A tryptophan sits on an exposed strand of ChrR, an anti-ECF sigma factor from Pseudomonas. The starting minibinder, 71 residues long, lays its first strand alongside it and rests two helices on the neighbouring surface.

Target: MRIDTSDPLAWQQQDSREICPLFSAKNEQVCLLRLRPDDPLFTQGIDSAELLVLSGQIETAGQSFERGSWMRLPPGTYPDIAAGSQGATVYLKTGHLLDMPTEA

Starting binder: GSKKIYIIKVNLDNPEARRIFLDALENASSAEEIAKAHEYLRKLININSEEDLKKLFESLKGLFTEYIIEQ

Predicted structure:
Amino acid sequence: MRIDTSDPLAWQQQDSREICPLFSAKNEQVCLLRLRPDDPLFTQGIDSAELLVLSGQIETAGQSFERGSWMRLPPGTYPDIAAGSQGATVYLKTGHLLDMPTEA
Amino acid sequence: GSKKIYIIKVNLDNPEARRIFLDALENASSAEEIAKAHEYLRKLININSEEDLKKLFESLKGLFTEYIIEQ
């Protein structure tokens, strides 16, 4: 299957963010995600996540992570991780999502 | 450990690093191209210790500029 990320039809609007699904299996979800400035990256707890910042920045704990930053996050809740003042586009791979939402 | 945050930064001054890790994801035109880009990222999935991260960083020397481990 071919996915052209320049095609508007590859992107889905969900609330304030856009999602381009790339791969979905029983315990694995992979997508590109466009965040507006200050949008939280996670709205629910995660079973694990790996992300790569493609543009803009992701901020957490007073640190900024820009294009080319890769992170692996253990299971947990991460309400503090959010796009910076320029927004962000990230590659995001997650495992099974927890049912309980993460509060900002 | 499973409770640590692992961070690696792609060497943006290296054209091959940009091609491997960034260009394919930004301009993906097939599942096969995405899978090839994922192959390098999948090595990072199996990191369970600081030593694993150091070995990965050294084995792909030149493609990354640094790594960070956070509690």

All structures and binding effects here are computed, not measured. Each mutant is compared with the parent, the best design so far, and its substitutions are carried forward only if it replaces that parent.

What does L12K do to the binder loop, where Leu12 rests against target Arg67?

Result: Predicted affinity falls. Lys12 only grazes target Glu66 and Arg67, so lost packing may be the cost.

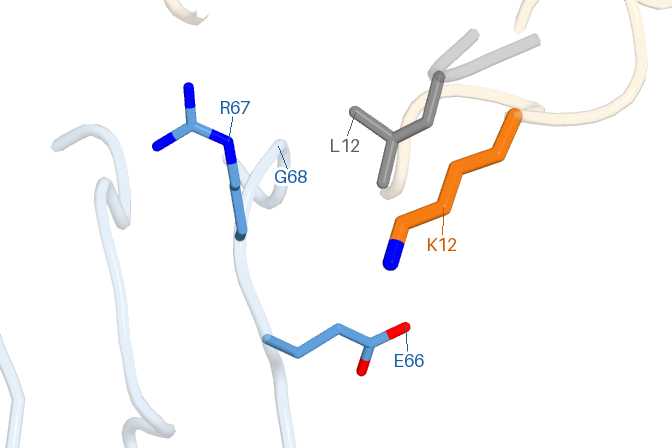
L12K near target Glu66, Arg67 and Gly68, with the old side chain gray, the new one orange and target residues blue. Only one of the repeated predictions is pictured each time, with dashes for its possible hydrogen bonds; the text follows the consensus of the predictions, so the two can differ.

How does L22T affect the first helix, where binder Leu22 packs against target Leu52 and Arg67?

Result: The modelled interface deteriorates sharply. Thr22 loses Leu52 and merely brushes Arg67. Threonine is probably too short and polar for this hydrophobic contact.

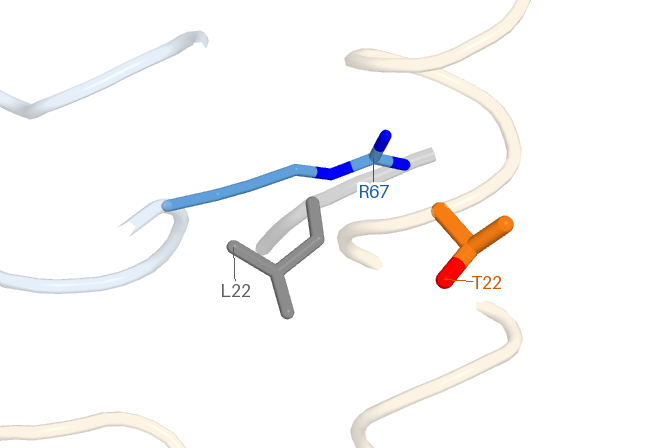
L22T by target Arg67, with the old binder overlaid on the new pose.

What about V10Y, L22V and S29N together? Binder Val10 pairs with target Gly68, Leu22 meets Leu52 and Arg67, and Ser29 skims Arg2 and Ile3.

Result: A predicted loss. Tyr10 keeps the backbone hydrogen bond and Asn29 stays peripheral. Val22, like threonine, misses target Leu52, making it a plausible but unproven cause.

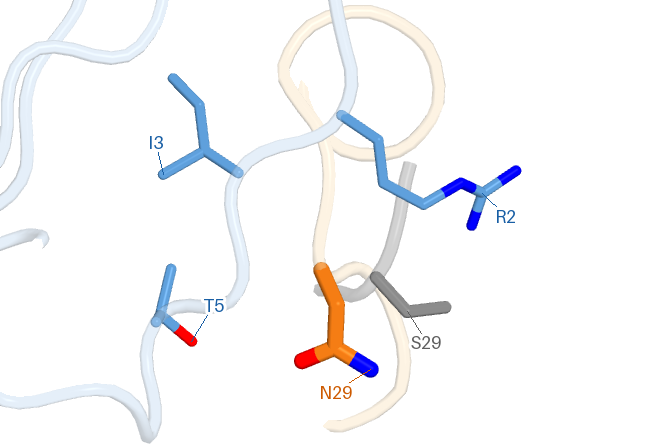
S29N beside target Arg2, Ile3 and Thr5.

What happens with I7A, which trims a binder strand residue lying against target Phe65 and Met71?

Result: The substitution is predicted to be damaging. Ala7 still touches Phe65 but not Met71, suggesting that this nonpolar patch needs a longer side chain.

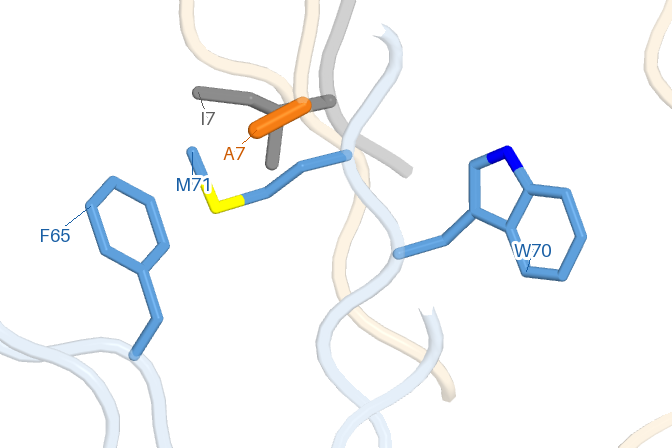
I7A with target Phe65, Trp70 and Met71.

How do L22Y, E26A and A28E fare? Binder Leu22 covers target Leu52 and Arg67, Glu26 packs on Leu54 and salt-bridges Arg67, and Ala28 lightly touches Asp4 and Thr5.

Result: Predicted affinity drops. Tyr22 adds packing and hydrogen bonds to the backbone of target Val53 and Gly68. However, Ala26 gives up the salt bridge and Glu28 brings negative charge near target Asp4, which may outweigh those additions.

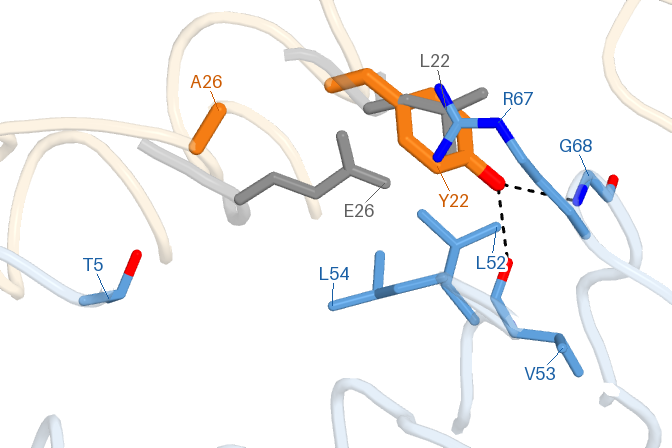
L22Y and E26A amid target Thr5, Leu52, Val53, Leu54, Arg67 and Gly68.

What if the binder strand takes I5V, Y6E and K9R? Its Ile5 touches target Leu73, Tyr6 pairs with Arg72, and Lys9 leans on Phe65.

Result: A large predicted loss. The mutant has no reliable pose, so its contacts cannot be read. Less packing along the strand is one possible reason.

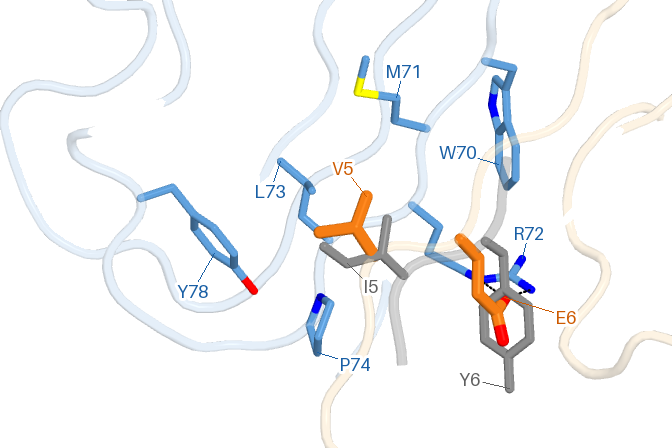
Y6E and I5V near target Trp70, Met71, Arg72, Leu73, Pro74 and Tyr78.

And S2N, K9P and A28F? Binder Ser2 grazes target Pro74, Lys9 lies on Phe65, and Ala28 skims Asp4 and Thr5.

Result: The mutant is predicted to be very damaging, and its placement is uncertain. Proline lacks a backbone NH and tends to distort strands, so Pro9 is a suspect, though it is not tested alone.

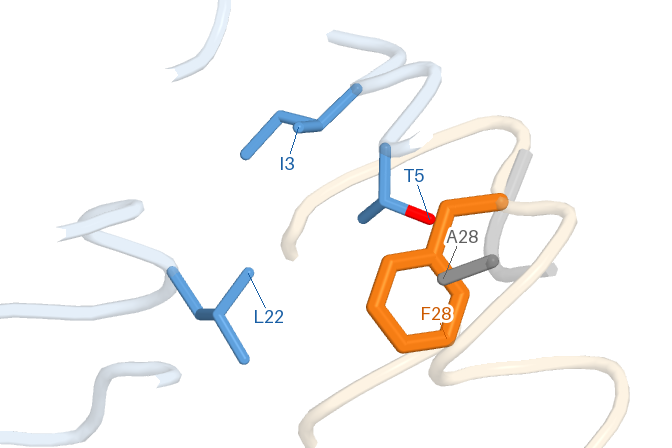
A28F near target Ile3, Thr5 and Leu22.

What does S2L do at the binder's tip, where Ser2 hardly reaches target Pro74?

Result: It is predicted to be tolerated, with essentially no change, and the parent stays. Leu2 packs against target Arg72, but this peripheral contact seems to add little.

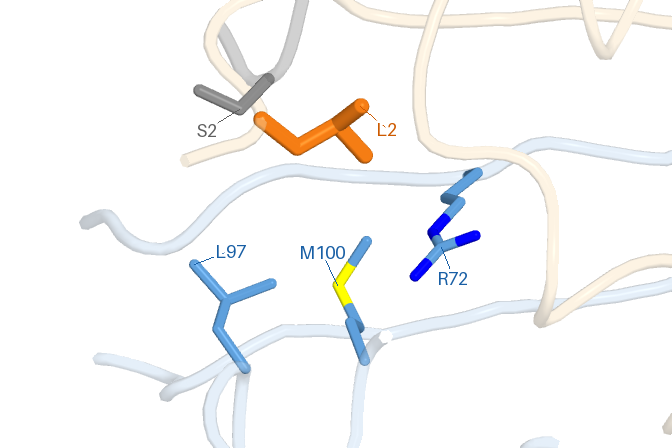
S2L with target Arg72, Leu97 and Met100.

How about I45E in the second helix, where binder Ile45 only brushes target Glu50?

Result: The modelled interface improves, and this mutant becomes the parent. Glu45 forms a salt bridge with target Lys93 and a backbone hydrogen bond to Arg72. An acid likely suits these basic neighbours better than a poorly packed isoleucine. Elsewhere, binder Asp23 gains a salt bridge with target Arg67.

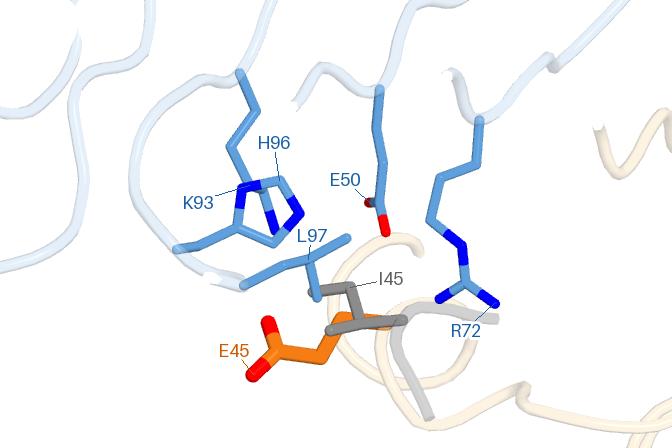
I45E among target Glu50, Arg72, Lys93, His96 and Leu97.

What comes of combining L12K, A28P and A31P? In this parent, binder Leu12 grazes target Arg67 and Gly68, Ala28 makes a backbone hydrogen bond to Thr5, and Ala31 skims Arg2 and Ile3.

Result: The trio is predicted to be advantageous and joins Glu45 in the new parent. Lys12 hydrogen-bonds to the backbone of target Arg67, Pro31 packs on Arg2, and Pro28 gives up the Thr5 bond. The prolines may stiffen the turn into the second helix. Since L12K alone was a predicted loss in the starting design, context appears to matter, and no single substitution can take the credit.

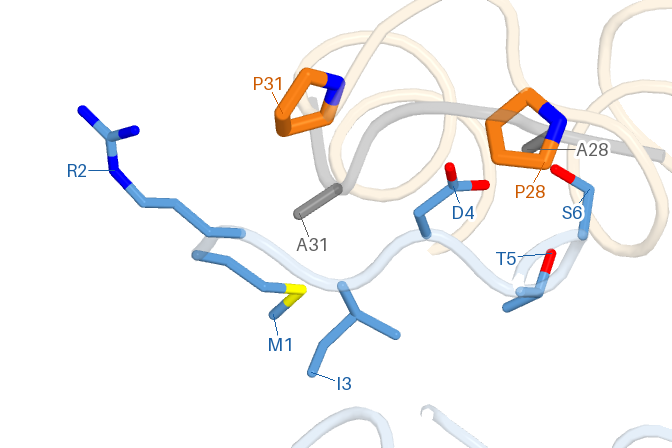
A28P and A31P along target residues Met1 to Ser6.

Where do K12A, L22F and E45R lead? Binder Lys12 bonds to target Arg67, Leu22 packs on Leu52, Arg67 and Gly68, and Glu45 pairs with Lys93.

Result: Predicted affinity falls steeply. Ala12 has no lasting contact, and Phe22 loses target Leu52. Arg45 makes a salt bridge with target Glu50 but faces the like charge of Lys93. Any of these could contribute.

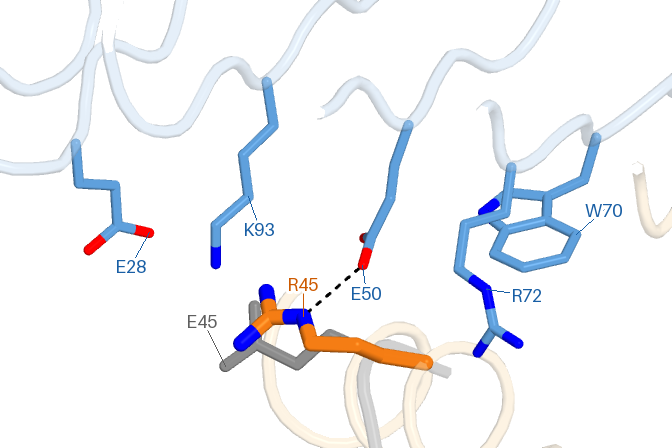
E45R among target Glu28, Glu50, Trp70, Arg72 and Lys93.

What is the effect of L44K, given that binder Leu44 packs against target Trp70?

Result: A large predicted loss. Lys44 finds no steady partner, the pose shifts, and binder Leu22 leaves target Leu52. A charged side chain probably makes a poor cover for the indole ring.

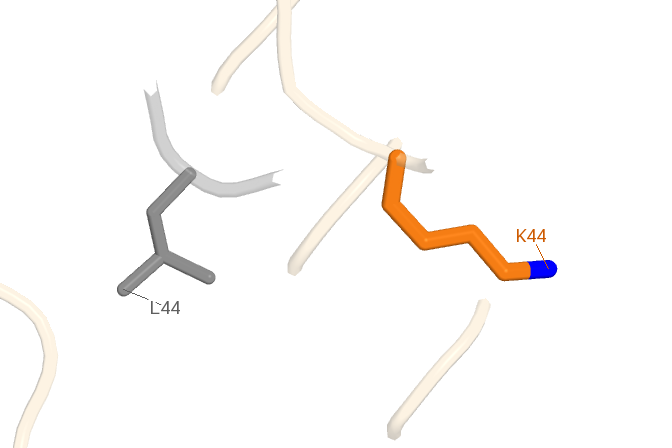
L44K, with the old binder overlaid on the new pose.

How do K4Y, Y6W and E70P play out? Binder Lys4 skims target Arg72 and Pro74, Tyr6 pairs with the Arg72 backbone, and Glu70 grazes Gln63.

Result: The modelled interface deteriorates markedly. Tyr4 remains marginal, Trp6 keeps the pairing and packs on target Arg72, and Pro70 loses touch. The contacts do not explain so large a drop, though proline might disturb the binder's second strand.

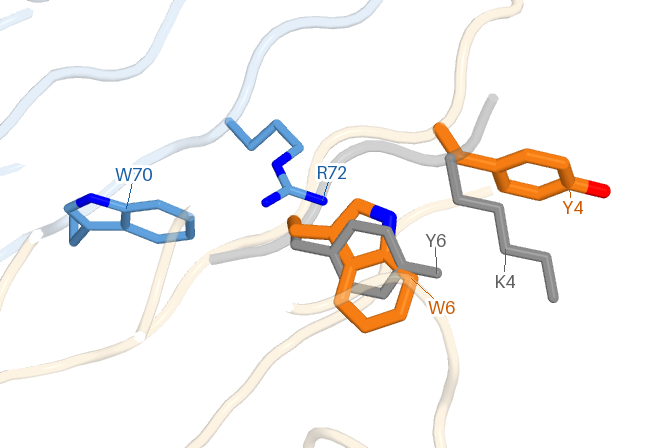
Y6W and K4Y beside target Trp70 and Arg72.

What about K4W, L41I and L44Y? Binder Lys4 lightly touches target Arg72 and Pro74, Leu41 packs on Leu52 and Tyr91, and Leu44 covers Trp70.

Result: They are predicted to be strongly damaging. Trp4 adds little, Ile41 moves over to target Glu50 and Trp70, and Tyr44 makes no stable contact. Losing both leucines' original packing is a likely cause.

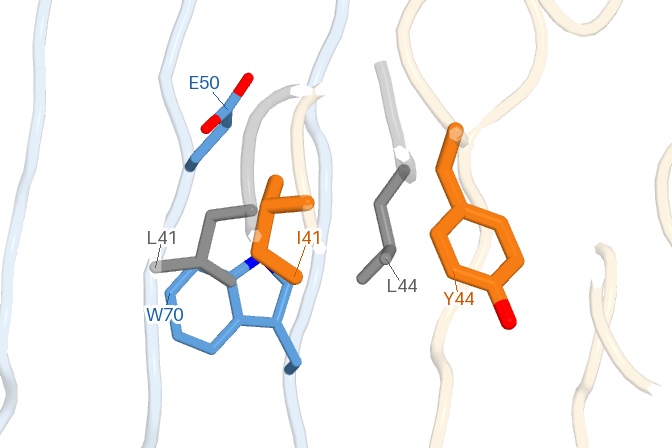
L41I and L44Y near target Glu50 and Trp70, with the old binder overlaid on the new pose.

What does Y6L do alone, where binder Tyr6 shares a backbone hydrogen bond with target Arg72?

Result: Predicted affinity falls. Leu6 keeps that bond and packs on target Trp70 and Arg72, but binder Ile5 loses target Pro74 and binder Lys9 loses its bond to Ser69. Tyrosine may help seat the strand as a whole.

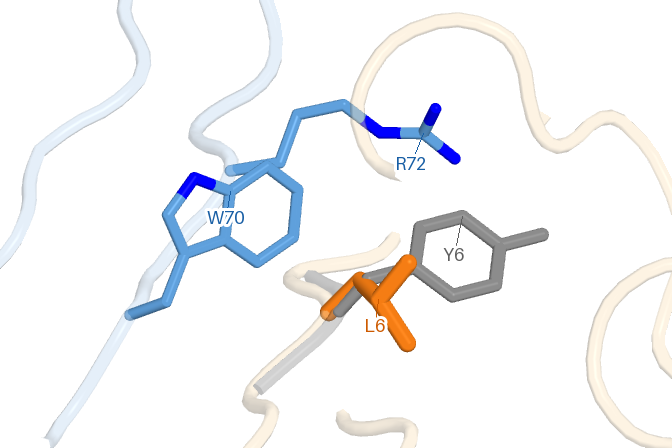
Y6L with target Trp70 and Arg72.

How do Y6W, A24Y and L44A combine? Binder Tyr6 pairs with target Arg72, Ala24 brushes Thr5, and Leu44 lies on Trp70.

Result: A heavy predicted loss. Trp6 keeps the pairing, Tyr24 reaches target Leu32, Leu54 and Tyr91, and Ala44 still touches Trp70. Yet the Pro74 and Ser69 contacts vanish, as with Y6L. Added bulk may unseat the binder, but the substitutions' effects cannot be separated.

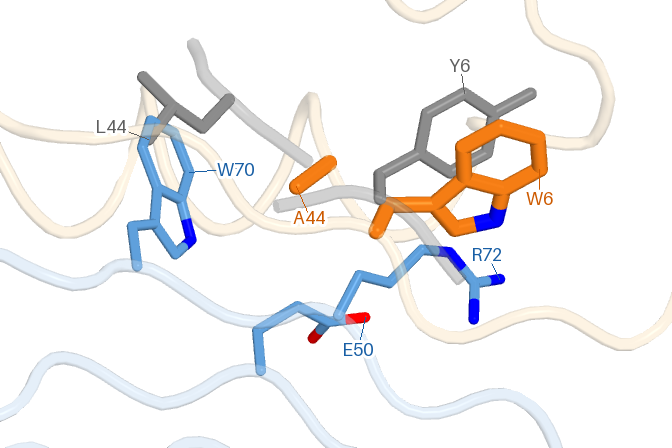
Y6W and L44A near target Glu50, Trp70 and Arg72.

The best design carries L12K, A28P, A31P and I45E. It shows a large predicted gain over the start, with a confidently modelled interface.

Final binder: GSKKIYIIKVNKDNPEARRIFLDALENPSSPEEIAKAHEYLRKLENINSEEDLKKLFESLKGLFTEYIIEQ

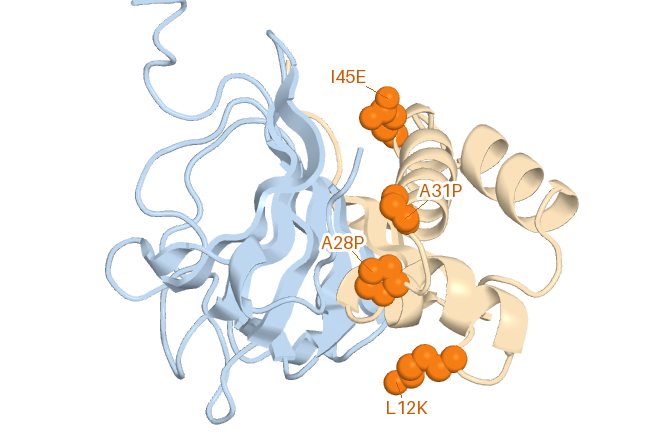
The final complex, with the target pale blue, the binder pale orange and side chains that differ from the start as orange spheres.

For this target, the predictions favor a binder strand whose positions 6, 8 and 10 pair with the backbone of target Arg72, Trp70 and Gly68. Tyrosine is the preferred residue tried at 6, with isoleucine at 7 to reach target Phe65 and Met71. The helices supply leucines: binder Leu22 on target Leu52, Leu44 on Trp70 and, with less direct evidence, Leu41 on Leu52 and Tyr91.

Around this core, the predictions favor an acid at binder position 45, facing target Lys93, and accept Lys12, Pro28 and Pro31 as a set. They argue against shrinking binder positions 7 or 22, placing lysine at 44 and, more tentatively, putting proline in the strands. Extra contacts alone are a poor guide, since several mutants add them and still lose predicted affinity.